Reading a nanobody interface on a glutaredoxin domain

The target, a glutaredoxin domain-containing protein from unclassified Candidatus Aminicenantes: MDYLLFAYPNCNKCETLKKRLAETETAYAEYNLTQTQGKAKIREFINVIKRDDKGAIILPTLVAHTQGIVRAVINSAEEFDGWSKSRG

The starting nanobody, numbered sequentially rather than by an antibody scheme: EVQLLESGGGLVQPGGSLRLSCAASGRPISDFDMAWFRQAPGKERELVSEIFSDGGIRYADSVKGRFTISRDNSKNTLYLQMNSLKPEDTAVYYCNAILYIDGEVLVYWGQGTLVTVSS

Predicted complex (target, then binder):
């Protein structure tokens, strides 16, 4: 299971999720949405990324995948905990 | 309100050419990362080409050398020039705009324009 994290700097929810990932020793690749590389990468997942009622992408977004196949899209530390439990 | 309207689709023979347009309103297109996506029947929507607000351009491998993305900021319009068309290019083509503003990422889609490549 590989993880991609899409986040902004100075995002409290993003930092809370990163702290949880560190606590569980979960490796991830971080993509900063202020940079072109991050903007390009998130567009690759546009079909699966969750958006709110205003059409804004819900951040943070953690994509769990195996060899490019998306297994989960996680938007909070609480959702990550639930995802991790459901995997056993 | 940001709106995107595609045009220029139609029926064309293999080897032919089409030029798609996406007219944007509500904001200058230079504020957006712009892209063309396409969706063939029974398939997931896929990225064709993108042009970032800073002018950087990328193409899907399947269209490199045949398709050219461009924009005209004075007309607030995104273009896709499609040459050497193949039956596998048959799809609904969608204009996409992404706006990065105030820590948010706003996503906009057009209604799509149909391109059919058939002999």
């Amino acid at each position: 299971m590989d993880y991609l994290l899409f986040a902004y700097p100075n995002c409290n929810k993003c930092e809370t999720l990163k702290k949880r990932l560190a606590e569980t020793e979960t490796a991830y690749a971080e993509y900063n949405l202020t940079q072109t590389q991050g903007k390009a990468k998130i567009r690759e997942f546009i079909n699966v990324i969750k958006r709110d009622d205003k059409g804004a992408i819900i951040l943070p977004t953690l994509v769990a995948h195996t060899q490019g196949i998306v297994r989960a899209v996680i938007n909070s530390a609480e959702e990550f905990d639930g995802w991790s439990k459901s995997r056993g | 309100e940001v709106q995107l309207l595609e045009s220029g689709g139609g029926l064309v023979q293999p080897g032919g050419s089409l030029r798609l347009s996406c007219a944007a309103s509500g904001r200058p297109i230079s504020d957006f990362d712009m892209a063309w996506f396409r969706q063939a029947p029974g398939k997931e929507r896929e990225l064709v080409s993108e042009i970032f607000s800073d002018g950087g351009i990328r193409y899907a491998d399947s269209v490199k050398g045949r398709f050219t993305i461009s924009r005209d900021n004075s007309k607030n319009t995104l273009y896709l020039q499609m040459n050497s068309l193949k039956p596998e290019d048959t799809a609904v083509y969608y204009c996409n705009a992404i706006l990065y503003i105030d820590g948010e990422v706003l996503v906009y889609w057009g209604q799509g324009t149909l391109v059919t490549v058939s002999s």

The site spans a target helix carrying T36, K39 and R43, and loops carrying Y8, I46 and I57. The nanobody surrounds R43 with residues from its framework and all three binding loops (CDRs), while CDR3 also runs alongside the target's G55 to I57. Every swap is in the nanobody. All structures and binding outcomes here are computed, not measured.

1. What do S53T+L106F do to the starting design? Prediction: binding is essentially unchanged. CDR2 position 53 makes no lasting contact with either side chain, and in CDR3, F106 rests on the target's A56 just as leucine does. The larger ring finds no new partner, and the starting design stays.

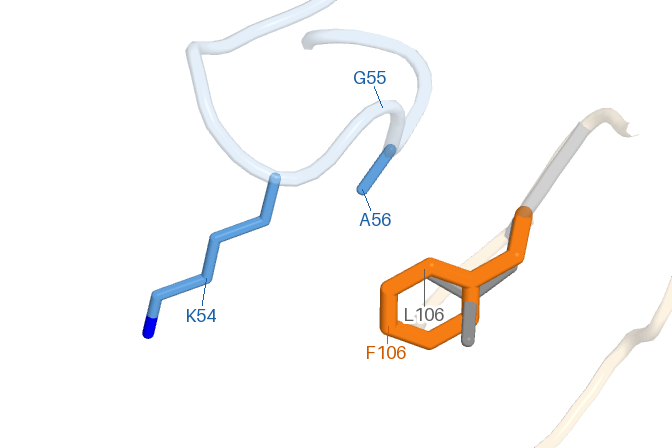
L106F beside target K54, G55 and A56, with the old side chain gray, the new one orange and target residues blue. Dashes in these pictures mark polar contacts in a single prediction; only those that persist from model to model count as bonds in the text.

2. How does D33Y+I98R fare? Prediction: it scores far below the starting design, with no reliable docking. Both original residues meet the target's R43, D33 in CDR1 through its backbone and I98 in CDR3 by packing. A second arginine there may be repelled, though the bulky tyrosine could also be responsible.

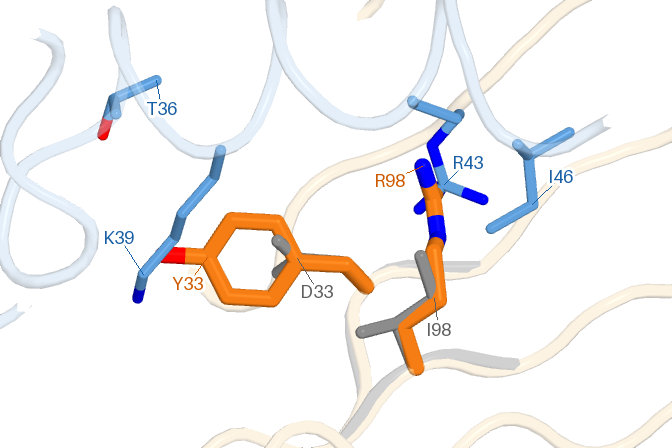
I98R and D33Y, overlaid on the earlier pose, near target T36, K39, R43 and I46.

3. What about D33S+F52W? Prediction: the pair diminishes binding. S33 keeps the backbone hydrogen bond to the target's R43 and adds another. In CDR2, W52 still lies against the target's T36 and A40 but loses phenylalanine's contact with K39. Either the larger ring or the lost negative charge may outweigh the extra bond.

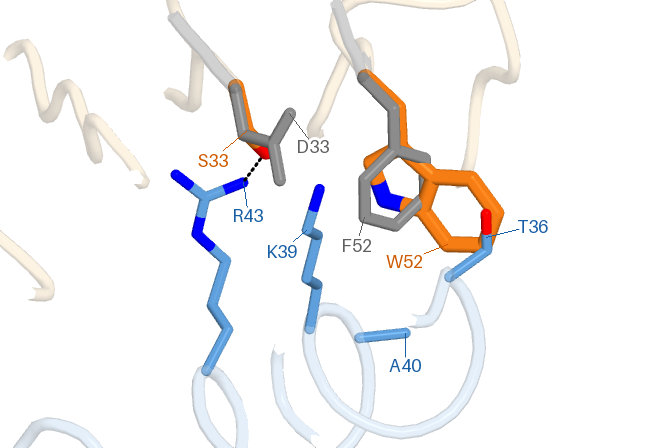
F52W and D33S with target T36, K39, A40 and R43.

4. What follows from D54N+V105I? Prediction: binding is greatly reduced, and no dependable pose emerges. D54 in CDR2 only grazes the target's T36, whereas V105 in CDR3 packs against its Y8 and I57 and pairs backbones with I57. Both swaps look conservative, but removing a charge or enlarging a close-packed side chain can matter.

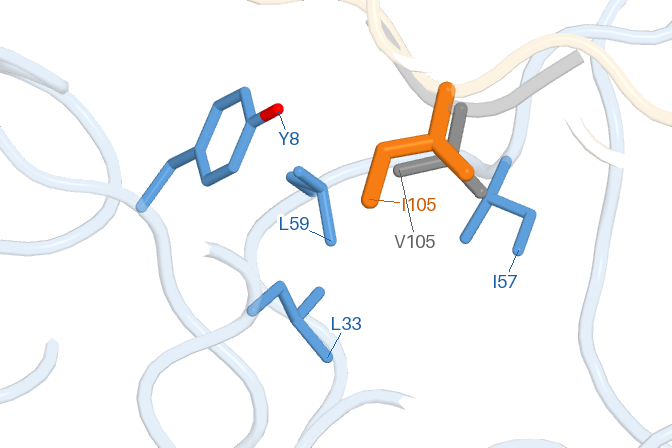
V105I among target Y8, L33, I57 and L59.

5. Where does A35R+V107E lead? Prediction: it binds far worse, without a trustworthy pose. A35 in CDR1 touches the target's R43, while V107 in CDR3 nestles among its I46, R51 and I57. The swaps plausibly crowd one positive charge against another and push an acid into a largely greasy patch.

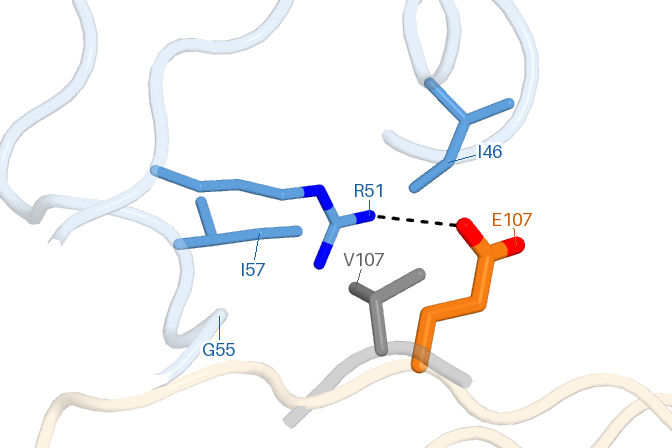
V107E beside target I46, R51, G55 and I57.

6. How about M34V+I98L? Prediction: binding is improved, making this the best design so far. CDR1 position 34 hardly reaches the target's R43 before or after, and L98 packs against R43 as isoleucine does. Elsewhere, the nanobody's L47 leaves R43, and its R58 approaches that like charge while hydrogen bonding to the target's A40 backbone. A subtle repositioning may explain the gain.

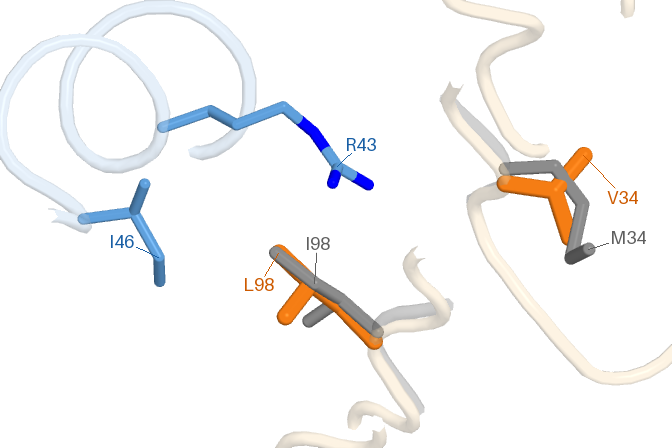
I98L and M34V near target R43 and I46.

7. What happens with D54I+R58V? Prediction: affinity drops sharply, and the docking becomes uncertain. In the best design so far, these CDR2 residues hydrogen bond to the target's T36 and the backbone of its A40, respectively. Hydrocarbon side chains cannot make such bonds, which may explain the drop.

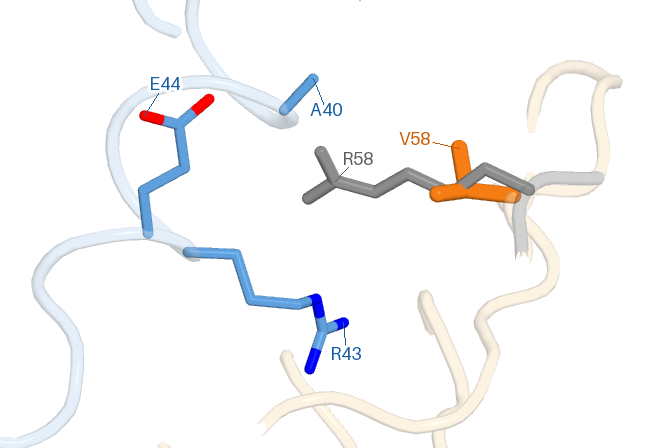
R58V, overlaid on the earlier pose, near target A40, R43 and E44.

8. What do Y100F+G103F bring to CDR3? Prediction: they boost binding, and both are carried forward. Y100 packs only against the target's K39, while F100 also reaches L33 and I42, hydrophobic neighbors that suit a ring without a hydroxyl. F103 lies against the target's Y8 and N10, where glycine scarcely brushes Y8 and L59. The nanobody's R58 also gains a salt bridge to the target's E44, so the credit cannot be assigned.

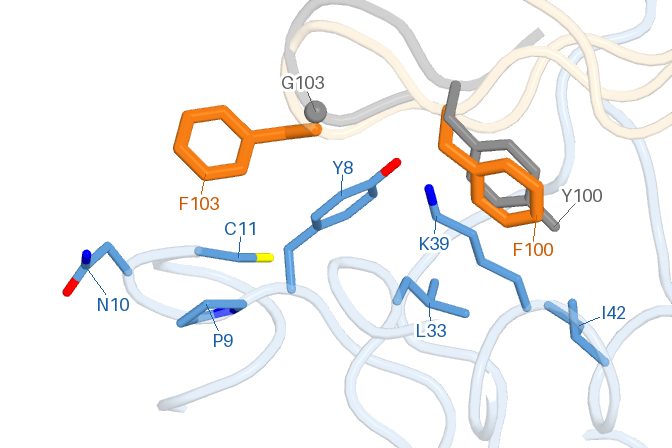
Y100F and G103F with target Y8, N10, L33, K39 and I42.

9. How does D54V+F100M compare? Prediction: it scores far below the best design so far. V54 loses the hydrogen bond to the target's T36. The flexible M100 leaves the target's K39 and I42 for Y8 and T34, keeping L33. Nanobody D33 gains a salt bridge to target K39, apparently too little to offset these changes and the loss of the bridge to target E44.

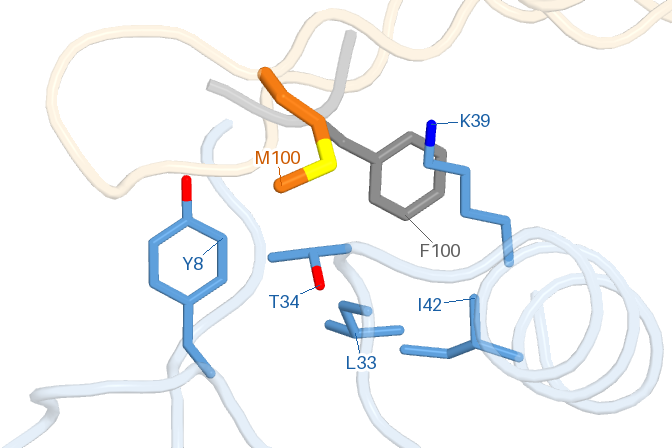
F100M among target Y8, L33, T34, K39 and I42.

10. What comes of F52Y+L98I? Prediction: binding is reduced. Y52 touches the target's A40 as phenylalanine does, and I98 still meets its R43. The contacts do not explain the decline.

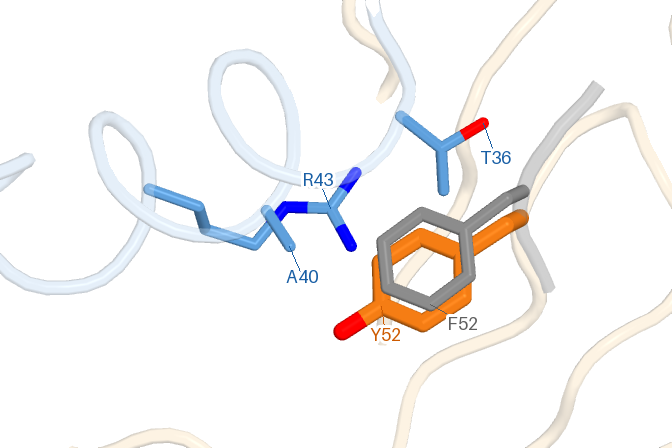
F52Y beside target T36, A40 and R43.

11. What is the effect of L98Y+F103G? Prediction: the pair greatly diminishes binding. Y98 adds the target's I46 to its R43 contact, while G103 gives up the packing on Y8 and N10. The nanobody's A35, F100 and E104 each lose a contact too, suggesting that a bulkier 98 or a more flexible 103 unsettles the fit.

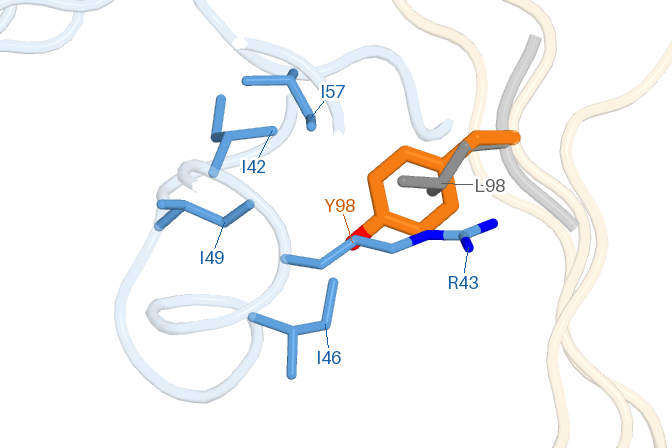
L98Y with target I42, R43, I46, I49 and I57.

12. And I101A+F103Y, both in CDR3? Prediction: binding stays about level, so neither swap is kept. A101 loses isoleucine's backbone hydrogen bond to the target's Y8, and Y103 holds Y8 but lets go of N10. Neither lost contact appears essential.

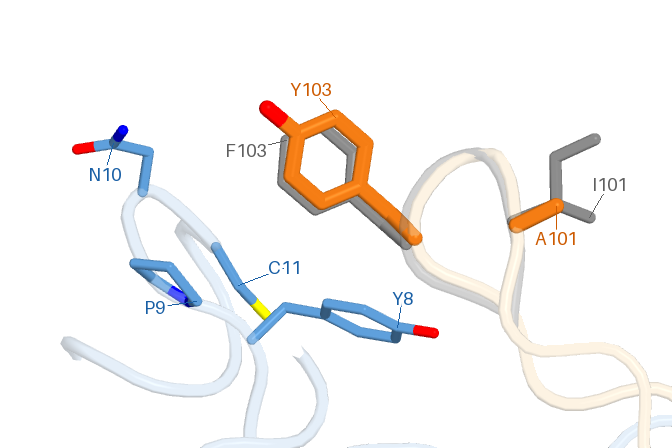
F103Y and I101A beside target Y8, P9, N10 and C11.

13. What does N96K+I101V do? Prediction: it binds much worse, and no convincing pose is found. N96 in CDR3 hydrogen bonds to the target's R43, and lysine would bring a positive charge there instead. Since step 12 tolerates a smaller residue at 101, lysine is the likelier cause, though it is not tested alone.

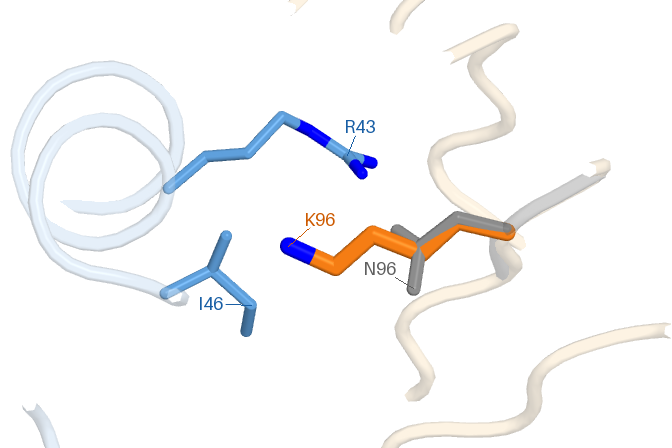
N96K, overlaid on the earlier pose, near target R43 and I46.

14. How do F103L+V105T perform? Prediction: they reduce affinity. L103 keeps the target's Y8 but not N10. T105 preserves valine's packing and backbone pairing with the target's I57 and adds a hydrogen bond to Y8, while the nanobody's F100 slips off target L33. A hydroxyl in hydrophobic surroundings may cost more than its bond repays.

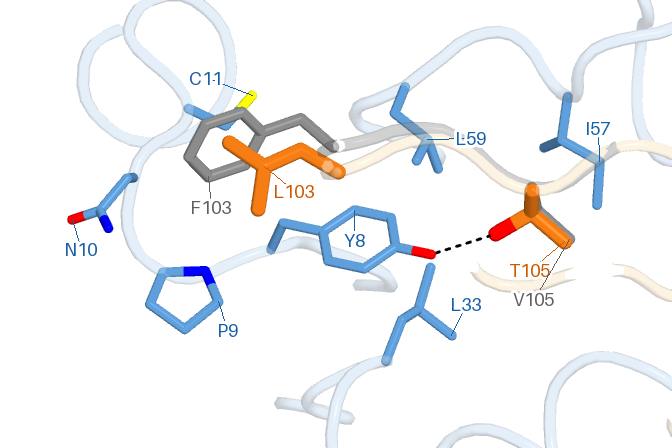
V105T and F103L near target Y8, N10, L33, I57 and L59.

15. What about V105Y+L106K? Prediction: binding is sharply reduced, with no reliable pose. V105 and L106 normally lie against the target's I57 and A56. A large ring may disrupt the backbone pairing with I57, and lysine offers A56 a less hydrophobic partner.

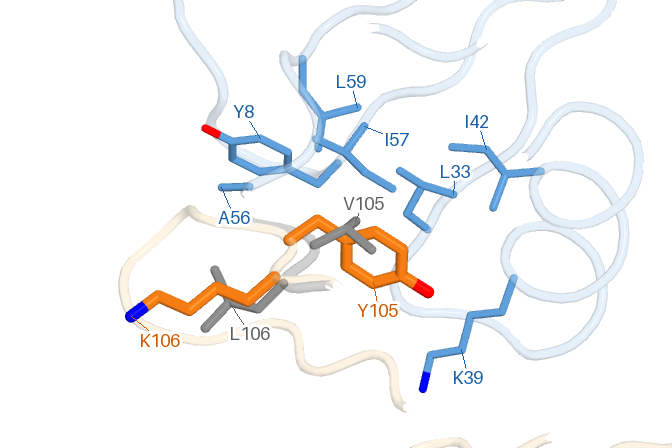
V105Y and L106K with target Y8, L33, A56, I57 and L59.

16. Where does R58K+L98I land? Prediction: it scores below the best design so far. Lysine keeps the charge but loses arginine's links to the target's A40 backbone and E44, perhaps because it is shorter and has fewer bonding directions. I98 still packs against the target's R43, although the nanobody's A35 no longer does.

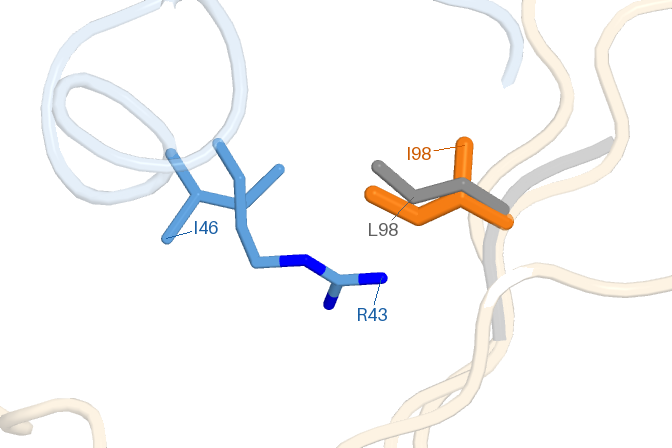
L98I beside target R43 and I46.

17. What do F52D+F103N change? Prediction: they enhance affinity, and this becomes the best design so far. D52 touches the target's T36 rather than A40, and N103 keeps Y8 while releasing N10. The contacts alone do not account for the gain. An acid may suit a helix bearing the target's K39 and R43, although D52 forms no salt bridge.

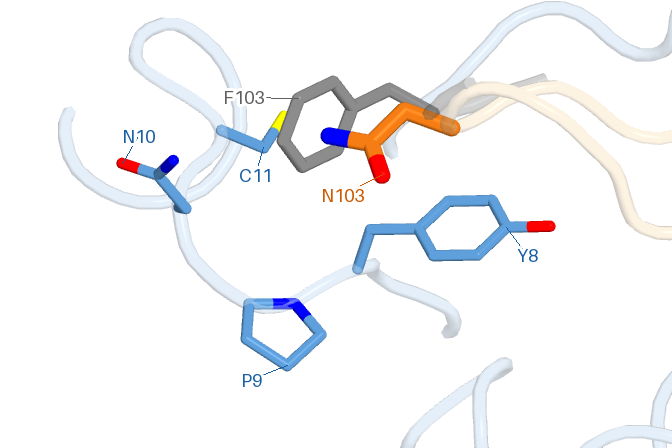
F103N beside target Y8, P9, N10 and C11.

18. How does L98I+L106V turn out? Prediction: it binds far worse than the best design so far. I98 still meets the target's R43, but the shorter V106 merely skims K54, G55 and A56, where leucine packs against A56. That lost reach may matter, although every step restoring I98 also scores lower.

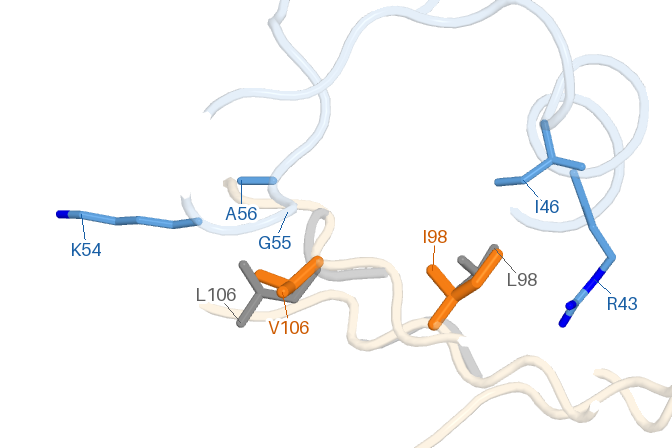
L98I and L106V with target R43, I46, K54, G55 and A56.

The best design overall comes from step 17 and carries M34V+F52D+I98L+Y100F+G103N. It is predicted to bind far better than the start, with a confidently modelled interface.

Its sequence: EVQLLESGGGLVQPGGSLRLSCAASGRPISDFDVAWFRQAPGKERELVSEIDSDGGIRYADSVKGRFTISRDNSKNTLYLQMNSLKPEDTAVYYCNALLFIDNEVLVYWGQGTLVTVSS

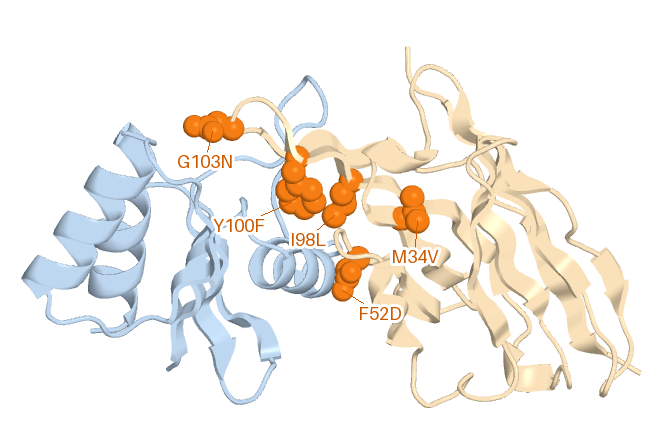
The final complex, with the target pale blue, the nanobody pale orange and side chains that differ from the start as orange spheres.

What does this target want? Because every swap comes paired, preferences at single positions remain inferences. Around the target's R43, the predictions favor a salt bridge from nanobody E50, hydrogen bonds from N96 and the D33 backbone, and packing from A35, F37 and L98. Designs adding a positive charge at 35, 96 or 98 all score far lower.

Along the target's helix, they favor polar CDR2 residues: D52, S53 and D54 at target T36, and R58 reaching target E44. Hydrophobic replacements at 54 or 58 are best avoided.

In CDR3, the predictions favor F100 against target K39 and I42, V105 against I57, a residue at least as long as L106 over A56, and V107 joining framework W109 at target I46. Position 103 accepts either a ring or asparagine against target Y8. Larger or polar residues at 105 and charges at 106 or 107 appear only in designs predicted to bind worse.